Target, a polymerase beta nucleotidyltransferase domain-containing protein from Methanosarcinales: MISKNDKLLILKYAKKYKLTRVILFGSSSERTDANDIDIGVIGLAPESFFDFCWELYRDLSKPLDVIDLSKDCLFNKLVKRDGVVLYG

Starting antibody Fv: VH: QVQLVESGGGVVQPGRSLRLSCAASGFTLRHYAIHWVRQAPGKGLEWVAVMHIRLGLTDYVDSVKGRFTISRDNSKNTLYLQMNRLRAEDTAVYYCARRTGTPKKSDDYDPERYTEVWGQGTTVTVSS VL: DIQMTQSPSSLSASVGDRVTITCRASQGVGNWLGWYQQKPGKAPKRLIYAANKLDSGVPSRFSGSGSGTEFTLTISSVQPEDFVTYYCLQDFSYRWTFGGGTKVEIK

This is the structural model for those sequences.
Amino acid sequence: MISKNDKLLILKYAKKYKLTRVILFGSSSERTDANDIDIGVIGLAPESFFDFCWELYRDLSKPLDVIDLSKDCLFNKLVKRDGVVLYG
Amino acid sequence: QVQLVESGGGVVQPGRSLRLSCAASGFTLRHYAIHWVRQAPGKGLEWVAVMHIRLGLTDYVDSVKGRFTISRDNSKNTLYLQMNRLRAEDTAVYYCARRTGTPKKSDDYDPERYTEVWGQGTTVTVSS
Amino acid sequence: DIQMTQSPSSLSASVGDRVTITCRASQGVGNWLGWYQQKPGKAPKRLIYAANKLDSGVPSRFSGSGSGTEFTLTISSVQPEDFVTYYCLQDFSYRWTFGGGTKVEIK
């Protein structure tokens, strides 16, 4: 679980970049004392990836990891199956 | 205690190369963006470059693009600045610094993320 | 890039004076503005972050104000150790830019 403020920030940028879905995964999906914030994204334009990551890194309370879930691989399937949907 | 330490500075001729190191202790580099900042003798501070270690995202000030490259060695918790085709204008003290991105204090405050860290600098002199 | 215009470039003050330093950004940076102190031969030290928040261990005589494009650092009563150089920094962008610096000199 992530803080209310961090969730609101993720929703703000999901809307700004017109994402289809954001999924919280890893220990941050289950615990508020996790060391980092792990999100998977669907629908992020490739040319916007850099700016999206930097804006969230700047604003979030914890270190960020971002993965693009549009590729169909085993890890991405598990994130889509088991993760917590934040947006979309 | 979080710390950054630069090394690898020296005196070199124009056109030569140097590699600077920025070693971290007390925190794991991979979760942060690290900036290089330089200061020419008697001049102000100039941002040079940044790398977000985990994401591998980089950018550079225009005057060094194509000549300077950031790389990382996560096993040594160390960042490198490879400086090629050095010019007299590159003469400076070079600092590495951890970016802090604290928009506001809140209940989810993480002291490690909010602690700003600068190294003490390493001197590069480019002269004939 | 966001240009930071810092003024004055230097000023003279006596111990106990109020000192004011300003920075103007070429575009809005919200509150993503820091103030740094640098002693000769040392790395910069952050005094103020988020435009107006005092960093840990920084004396309360330092304060910051402003938002958007105009920002001020104030030293309410200058002490002997404060006669050094100060910089503003916008960290709104990952491409940092510094103001040109202000040297505070003893009168």

The site centres on a target helix carrying F50, C53, W54, Y57 and R58, followed by a loop through K62 and P63 and a strand bearing D65. Heavy- and light-chain residues are prefixed H: and L:, target residues have no prefix, and numbering is sequential along each chain. All structures and binding outcomes are computed predictions, not measurements.

## Mutant 1: H:H52L/H:L57V

In CDR-H2, H:H52 rests on W54 and Y57, and H:L57 on F50 and W54. Predicted binding is unchanged, so the baseline stays. H:L52 adds F50 and C53 to its contacts, while H:V57 meets F49 and F50. The pair seems to trade one hydrophobic fit for an equivalent one.

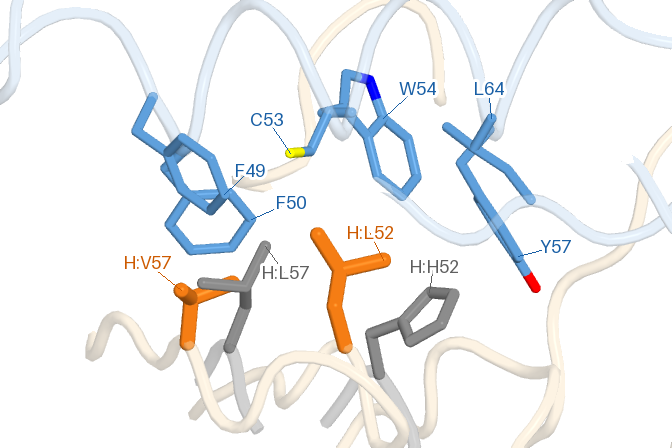
H:H52L/H:L57V beside F49, F50, C53, W54, Y57 and L64, with old side chains gray, new ones orange and target residues blue. Dashes in these pictures mark polar contacts in a single prediction; the description keeps to bonds found in a majority of the models.

## Mutant 2: H:H31N

H:H31 in CDR-H1 lies against P63. The mutant ranks better and becomes the baseline. Asparagine keeps that contact, H:R54 gains a salt bridge to D36, and W54 exchanges H:A33, H:V50 and H:H52 for H:H35 and a hydrogen bond with the L:D91 backbone. The smaller residue may let the interface settle differently.

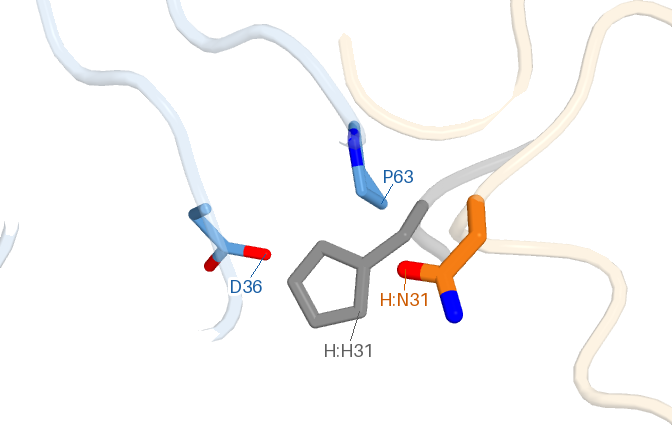
H:H31N with D36 and P63.

## Mutant 3: H:Y32P

H:Y32, also in CDR-H1, only grazes Y57. The substitution ranks far worse and is dropped. No reliable bound arrangement emerges. Proline restricts the backbone and removes its amide hydrogen, which may distort the loop next to H:A33, whose backbone bonds to Y57.

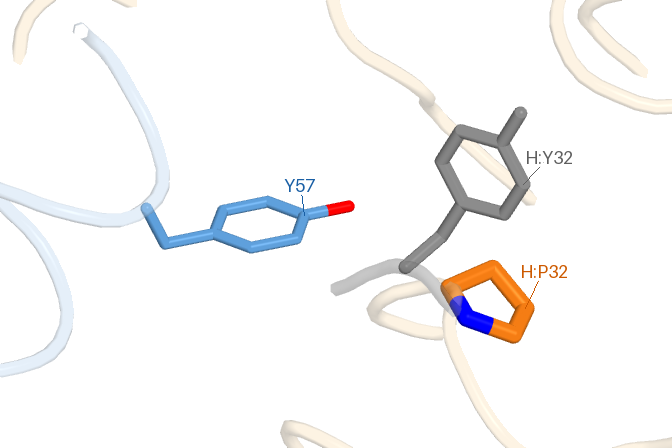
H:Y32P with Y57.

## Mutant 4: H:T102N/L:Y94R

H:T102 in CDR-H3 brushes R58, while L:Y94 in CDR-L3 contacts F50, D51 and W54. Predicted binding is improved, and both edits carry forward. H:N102 remains peripheral. L:R94 keeps the aromatic contacts and forms a salt bridge with D51. Arginine's long stem and charged tip plausibly suit this mixed patch, though neither edit is tested alone.

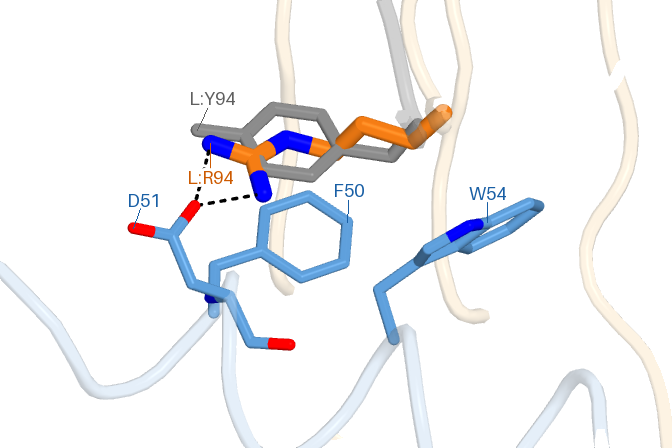
L:Y94R with F50, D51 and W54.

## Mutant 5: H:A33H

H:A33 sits against Y57 and hydrogen-bonds to it through the backbone. The modelled interaction gets weaker, and alanine stays. Histidine reaches F50, W54 and Y57 but loses that bond, while H:H52 and H:T100 come off Y57. The ring probably crowds a tight space.

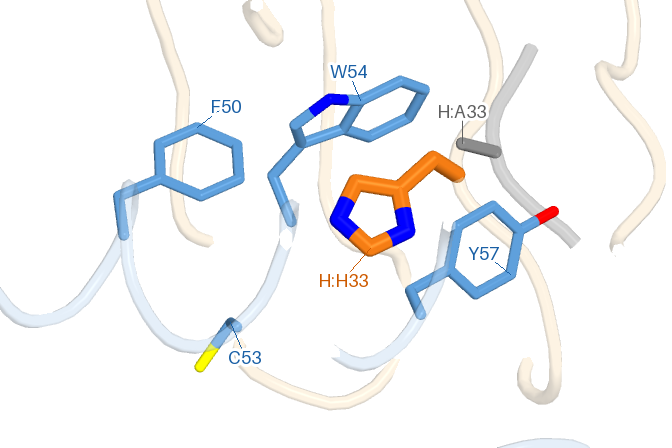
H:A33H with F50, C53, W54 and Y57.

## Mutant 6: L:F92Y

The backbone of L:F92 in CDR-L3 hydrogen-bonds to R58. The mutant ranks about level with the baseline and is not kept. Tyrosine preserves the bond, and its hydroxyl finds no apparent target partner.

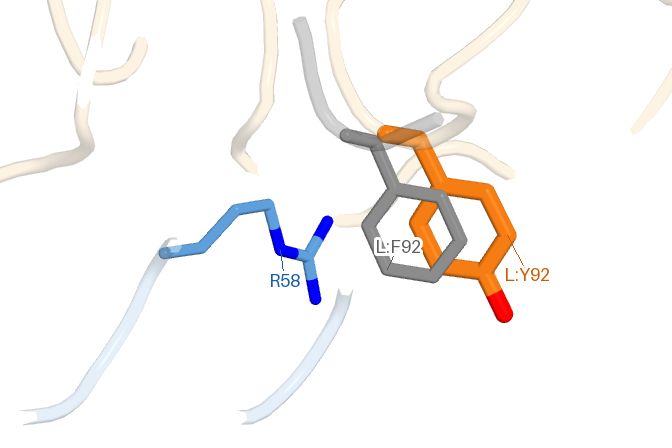
L:F92Y with R58.

## Mutant 7: H:R113L

H:R113 in CDR-H3 lies along K62 and P63. Predicted binding is reduced, so arginine is retained. Leucine makes no lasting target contact, and the H:R54–D65 salt bridge and H:T100–Y57 packing disappear. It likely lacks the reach and polar tip to engage this loop.

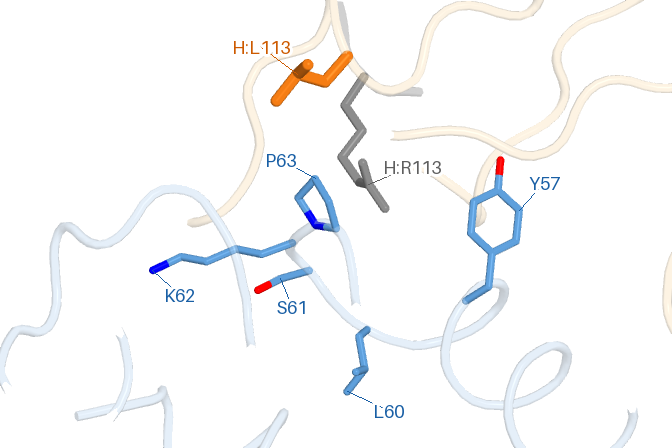
H:R113L with Y57, L60, S61, K62 and P63.

## Mutant 8: H:T100A/L:R94G

H:T100 in CDR-H3 contacts Y57, and L:R94 covers F50 and W54 while pairing with D51. This mutant underperforms in silico and is set aside. Alanine loses Y57, and glycine scarcely meets the aromatics and cannot form the salt bridge. Either truncation could account for the decline.

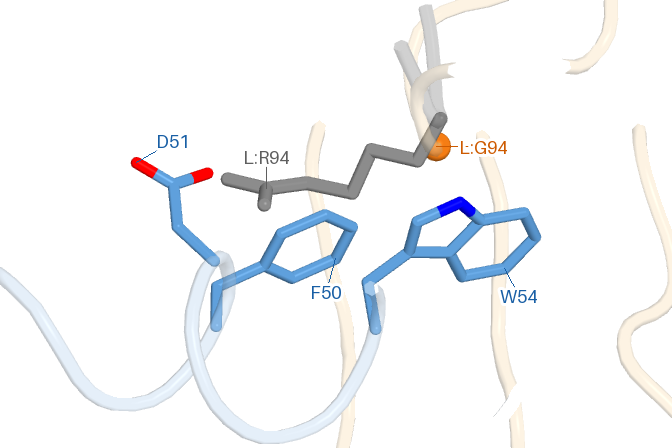
L:R94G with F50, D51 and W54.

## Mutant 9: H:L55K/H:R113E

H:L55 in CDR-H2 touches C53, and H:R113 touches K62 and P63. The modelled interaction gets much weaker, leaving the baseline in place. The antibody shifts, with H:K55 meeting F49, pairing with D65 and bonding to the V66 backbone, while H:R54 loses its D65 salt bridge. H:E113, like leucine before it, has no stable target contact. Losing the arginine probably contributes, but the lysine may too.

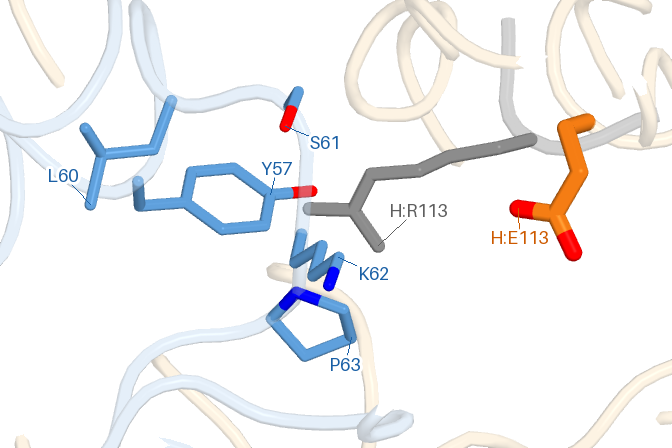
H:R113E with Y57, L60, S61, K62 and P63.

## Mutant 10: H:H35R/H:R99N

H:H35 in CDR-H1 rests on W54, and the H:R99 backbone in CDR-H3 bonds to Y57. The pair ranks worse and is discarded. H:R35 still meets W54, but H:N99 only skims Y57, and both H:T100 and H:R113 lose their packing. One or both edits may displace CDR-H3.

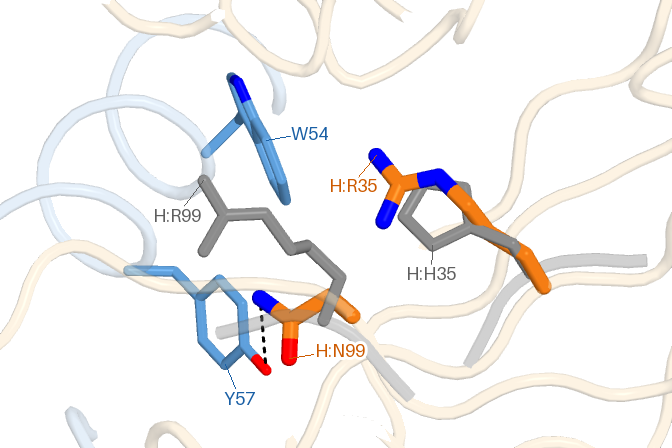
H:H35R/H:R99N with W54 and Y57.

## Mutant 11: L:W32Y

L:W32 in CDR-L1 lies against R58. The mutant outperforms the baseline in silico and replaces it. Tyrosine keeps R58 and adds a hydrogen bond to D59, while H:T100 gains one to Y57 and the H:R54–D65 salt bridge lapses. A ring tipped with a hydroxyl appears well matched to neighbouring arginine and aspartate side chains.

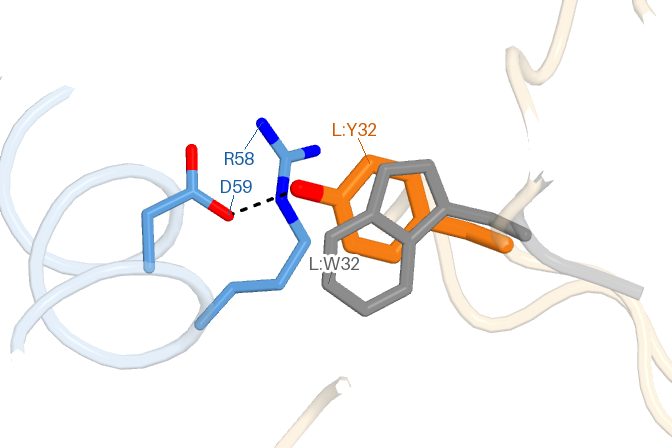
L:W32Y with R58 and D59.

## Mutant 12: H:L55Y/H:N102L

H:L55 now contacts C53 and D65, while H:N102 is at the fringe of R58. Predicted binding is greatly reduced, and neither edit is kept. H:Y55 meets F49 and C53 and bonds to the L64 and V66 backbones, and H:L102 stays marginal. The H:V50–F50, H:L57–C53 and H:T100–Y57 hydrogen-bond or packing contacts are lost. Like lysine, tyrosine may draw CDR-H2 toward the strand, though both come with a second edit.

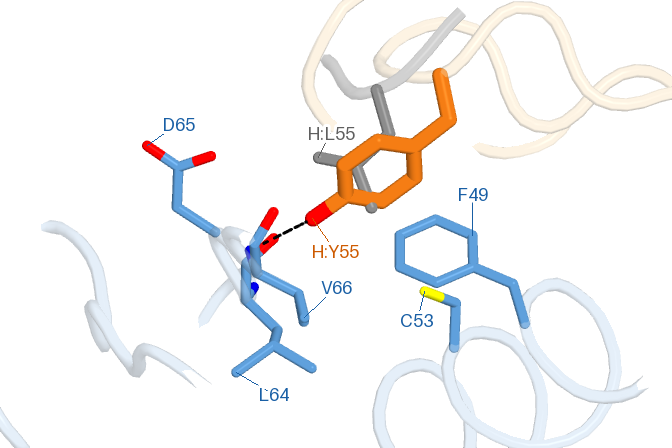
H:L55Y with F49, C53, L64, D65 and V66.

## Mutant 13: H:G101Y

H:G101 in CDR-H3 makes only slight contact with R58. The mutant ranks worse, so glycine remains. Tyrosine spreads across W54, Y57 and R58, but H:T100 loses Y57 and H:R113 loses K62. The added bulk, or the loss of glycine's flexibility, probably unseats these neighbours.

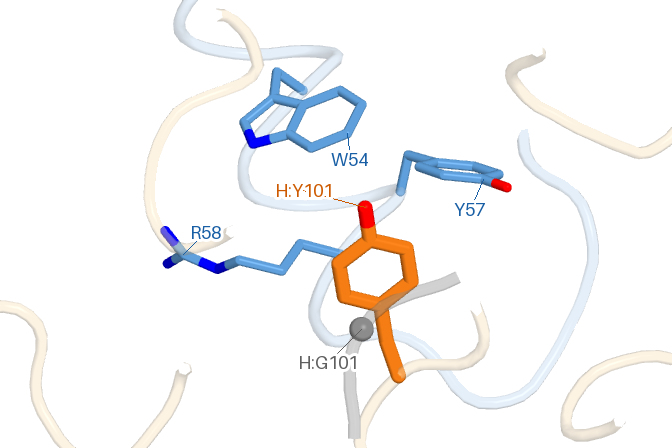
H:G101Y with W54, Y57 and R58.

## Mutant 14: H:G101L/L:F92Y

H:G101 skirts R58, while L:F92 lies against R58 and makes backbone hydrogen bonds to it and W54. The modelled interaction weakens, and the baseline holds. L:Y92 preserves its contacts. H:L101 reaches Y57, K62 and P63, with the same H:T100 and H:R113 losses as before. Since L:F92Y was neutral on an earlier baseline, leucine is the likelier cause.

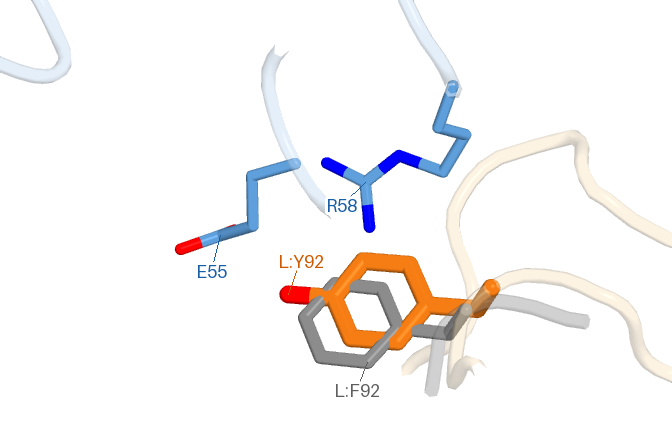
L:F92Y with E55 and R58.

## Mutant 15: H:Y109P/H:P111D

Neither of these CDR-H3 residues touches the target consistently. Predicted binding is reduced, and both edits are dropped. The replacements also stay clear, yet H:T100 again loses Y57 and H:R113 loses K62. Moving a proline may reshape the loop from a distance.

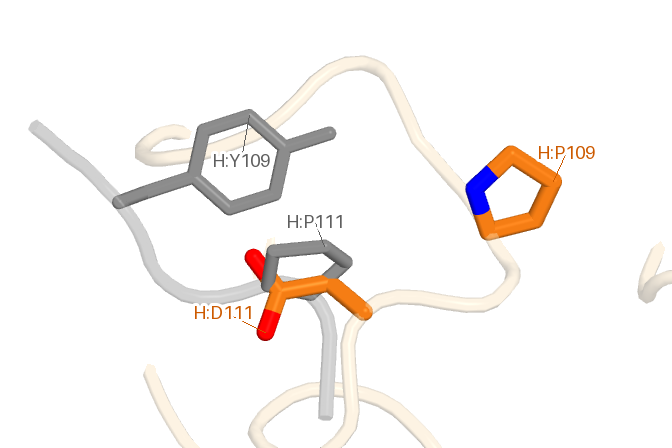
H:Y109P/H:P111D, with the old binder overlaid on the new pose and no target residue near enough to draw.

## Mutant 16: H:T58S

H:T58 in CDR-H2 just brushes F50. The ranking is essentially unchanged, so threonine stays. Serine is equally peripheral, and although H:V50 loses F50, the missing methyl seems to matter little.

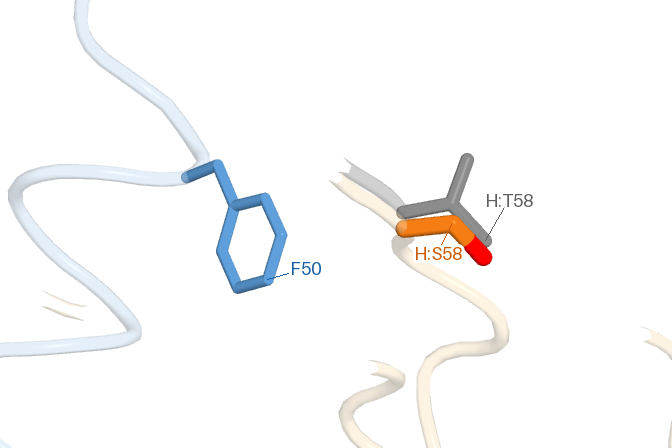
H:T58S with F50.

## Mutant 17: H:K105Y

H:K105 in CDR-H3 has no persistent target contact. Predicted binding holds level, and the edit is not adopted. Tyrosine reaches N5 and L9, and H:D108 engages N5 and S61, but the H:T100–Y57 hydrogen bond is lost. These changes may offset each other.

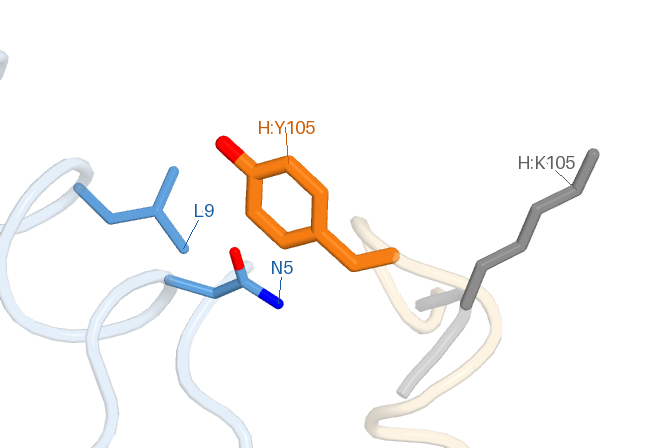
H:K105Y with N5 and L9.

## Overall best

Mutant 11, carrying H:H31N/H:T102N/L:W32Y/L:Y94R, ranks far better than the start and has a confidently predicted interface.

Final sequence: VH: QVQLVESGGGVVQPGRSLRLSCAASGFTLRNYAIHWVRQAPGKGLEWVAVMHIRLGLTDYVDSVKGRFTISRDNSKNTLYLQMNRLRAEDTAVYYCARRTGNPKKSDDYDPERYTEVWGQGTTVTVSS VL: DIQMTQSPSSLSASVGDRVTITCRASQGVGNYLGWYQQKPGKAPKRLIYAANKLDSGVPSRFSGSGSGTEFTLTISSVQPEDFVTYYCLQDFSRRWTFGGGTKVEIK

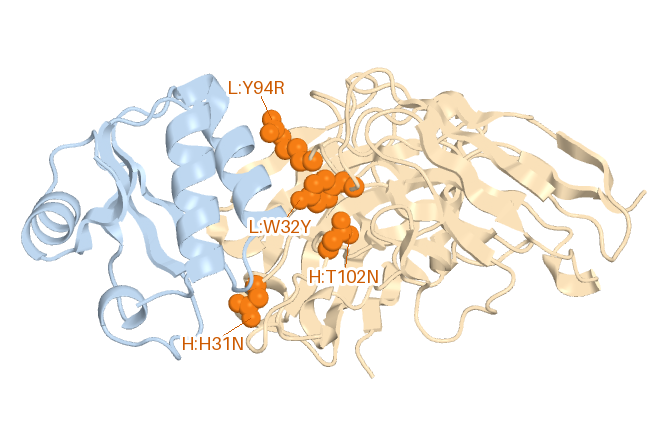
The final complex, with the target pale blue, the binder pale orange and side chains that differ from the start as orange spheres.

## What the target wants

The predictions favor close packing on the helix, with polar partners at its edges. H:H35, H:V50, H:H52, H:L55 and H:L57 cover F49, F50, C53, W54 and Y57 with rings and aliphatic side chains. Y57 is also held by a small H:A33 and by H:T100.

On the light chain, the favored design has arginine at L:94 to span the aromatics and reach D51, and tyrosine at L:32 to meet both R58 and D59. L:92 bonds through its backbone and accepts phenylalanine or tyrosine. Beyond the helix, asparagine suits H:31 beside P63, the long H:R113 follows K62 and P63, and H:R54 pairs with D36.

The predictions argue against proline at H:32, added bulk at H:33 or H:101, and replacing H:R113. Paired edits also suggest caution with longer polar residues at H:55, truncation of H:T100 and L:R94, and changes at H:35, H:99, H:109 or H:111. New contacts tend not to improve predicted binding when they loosen the hold of CDR-H3 on Y57 and the loop that follows it.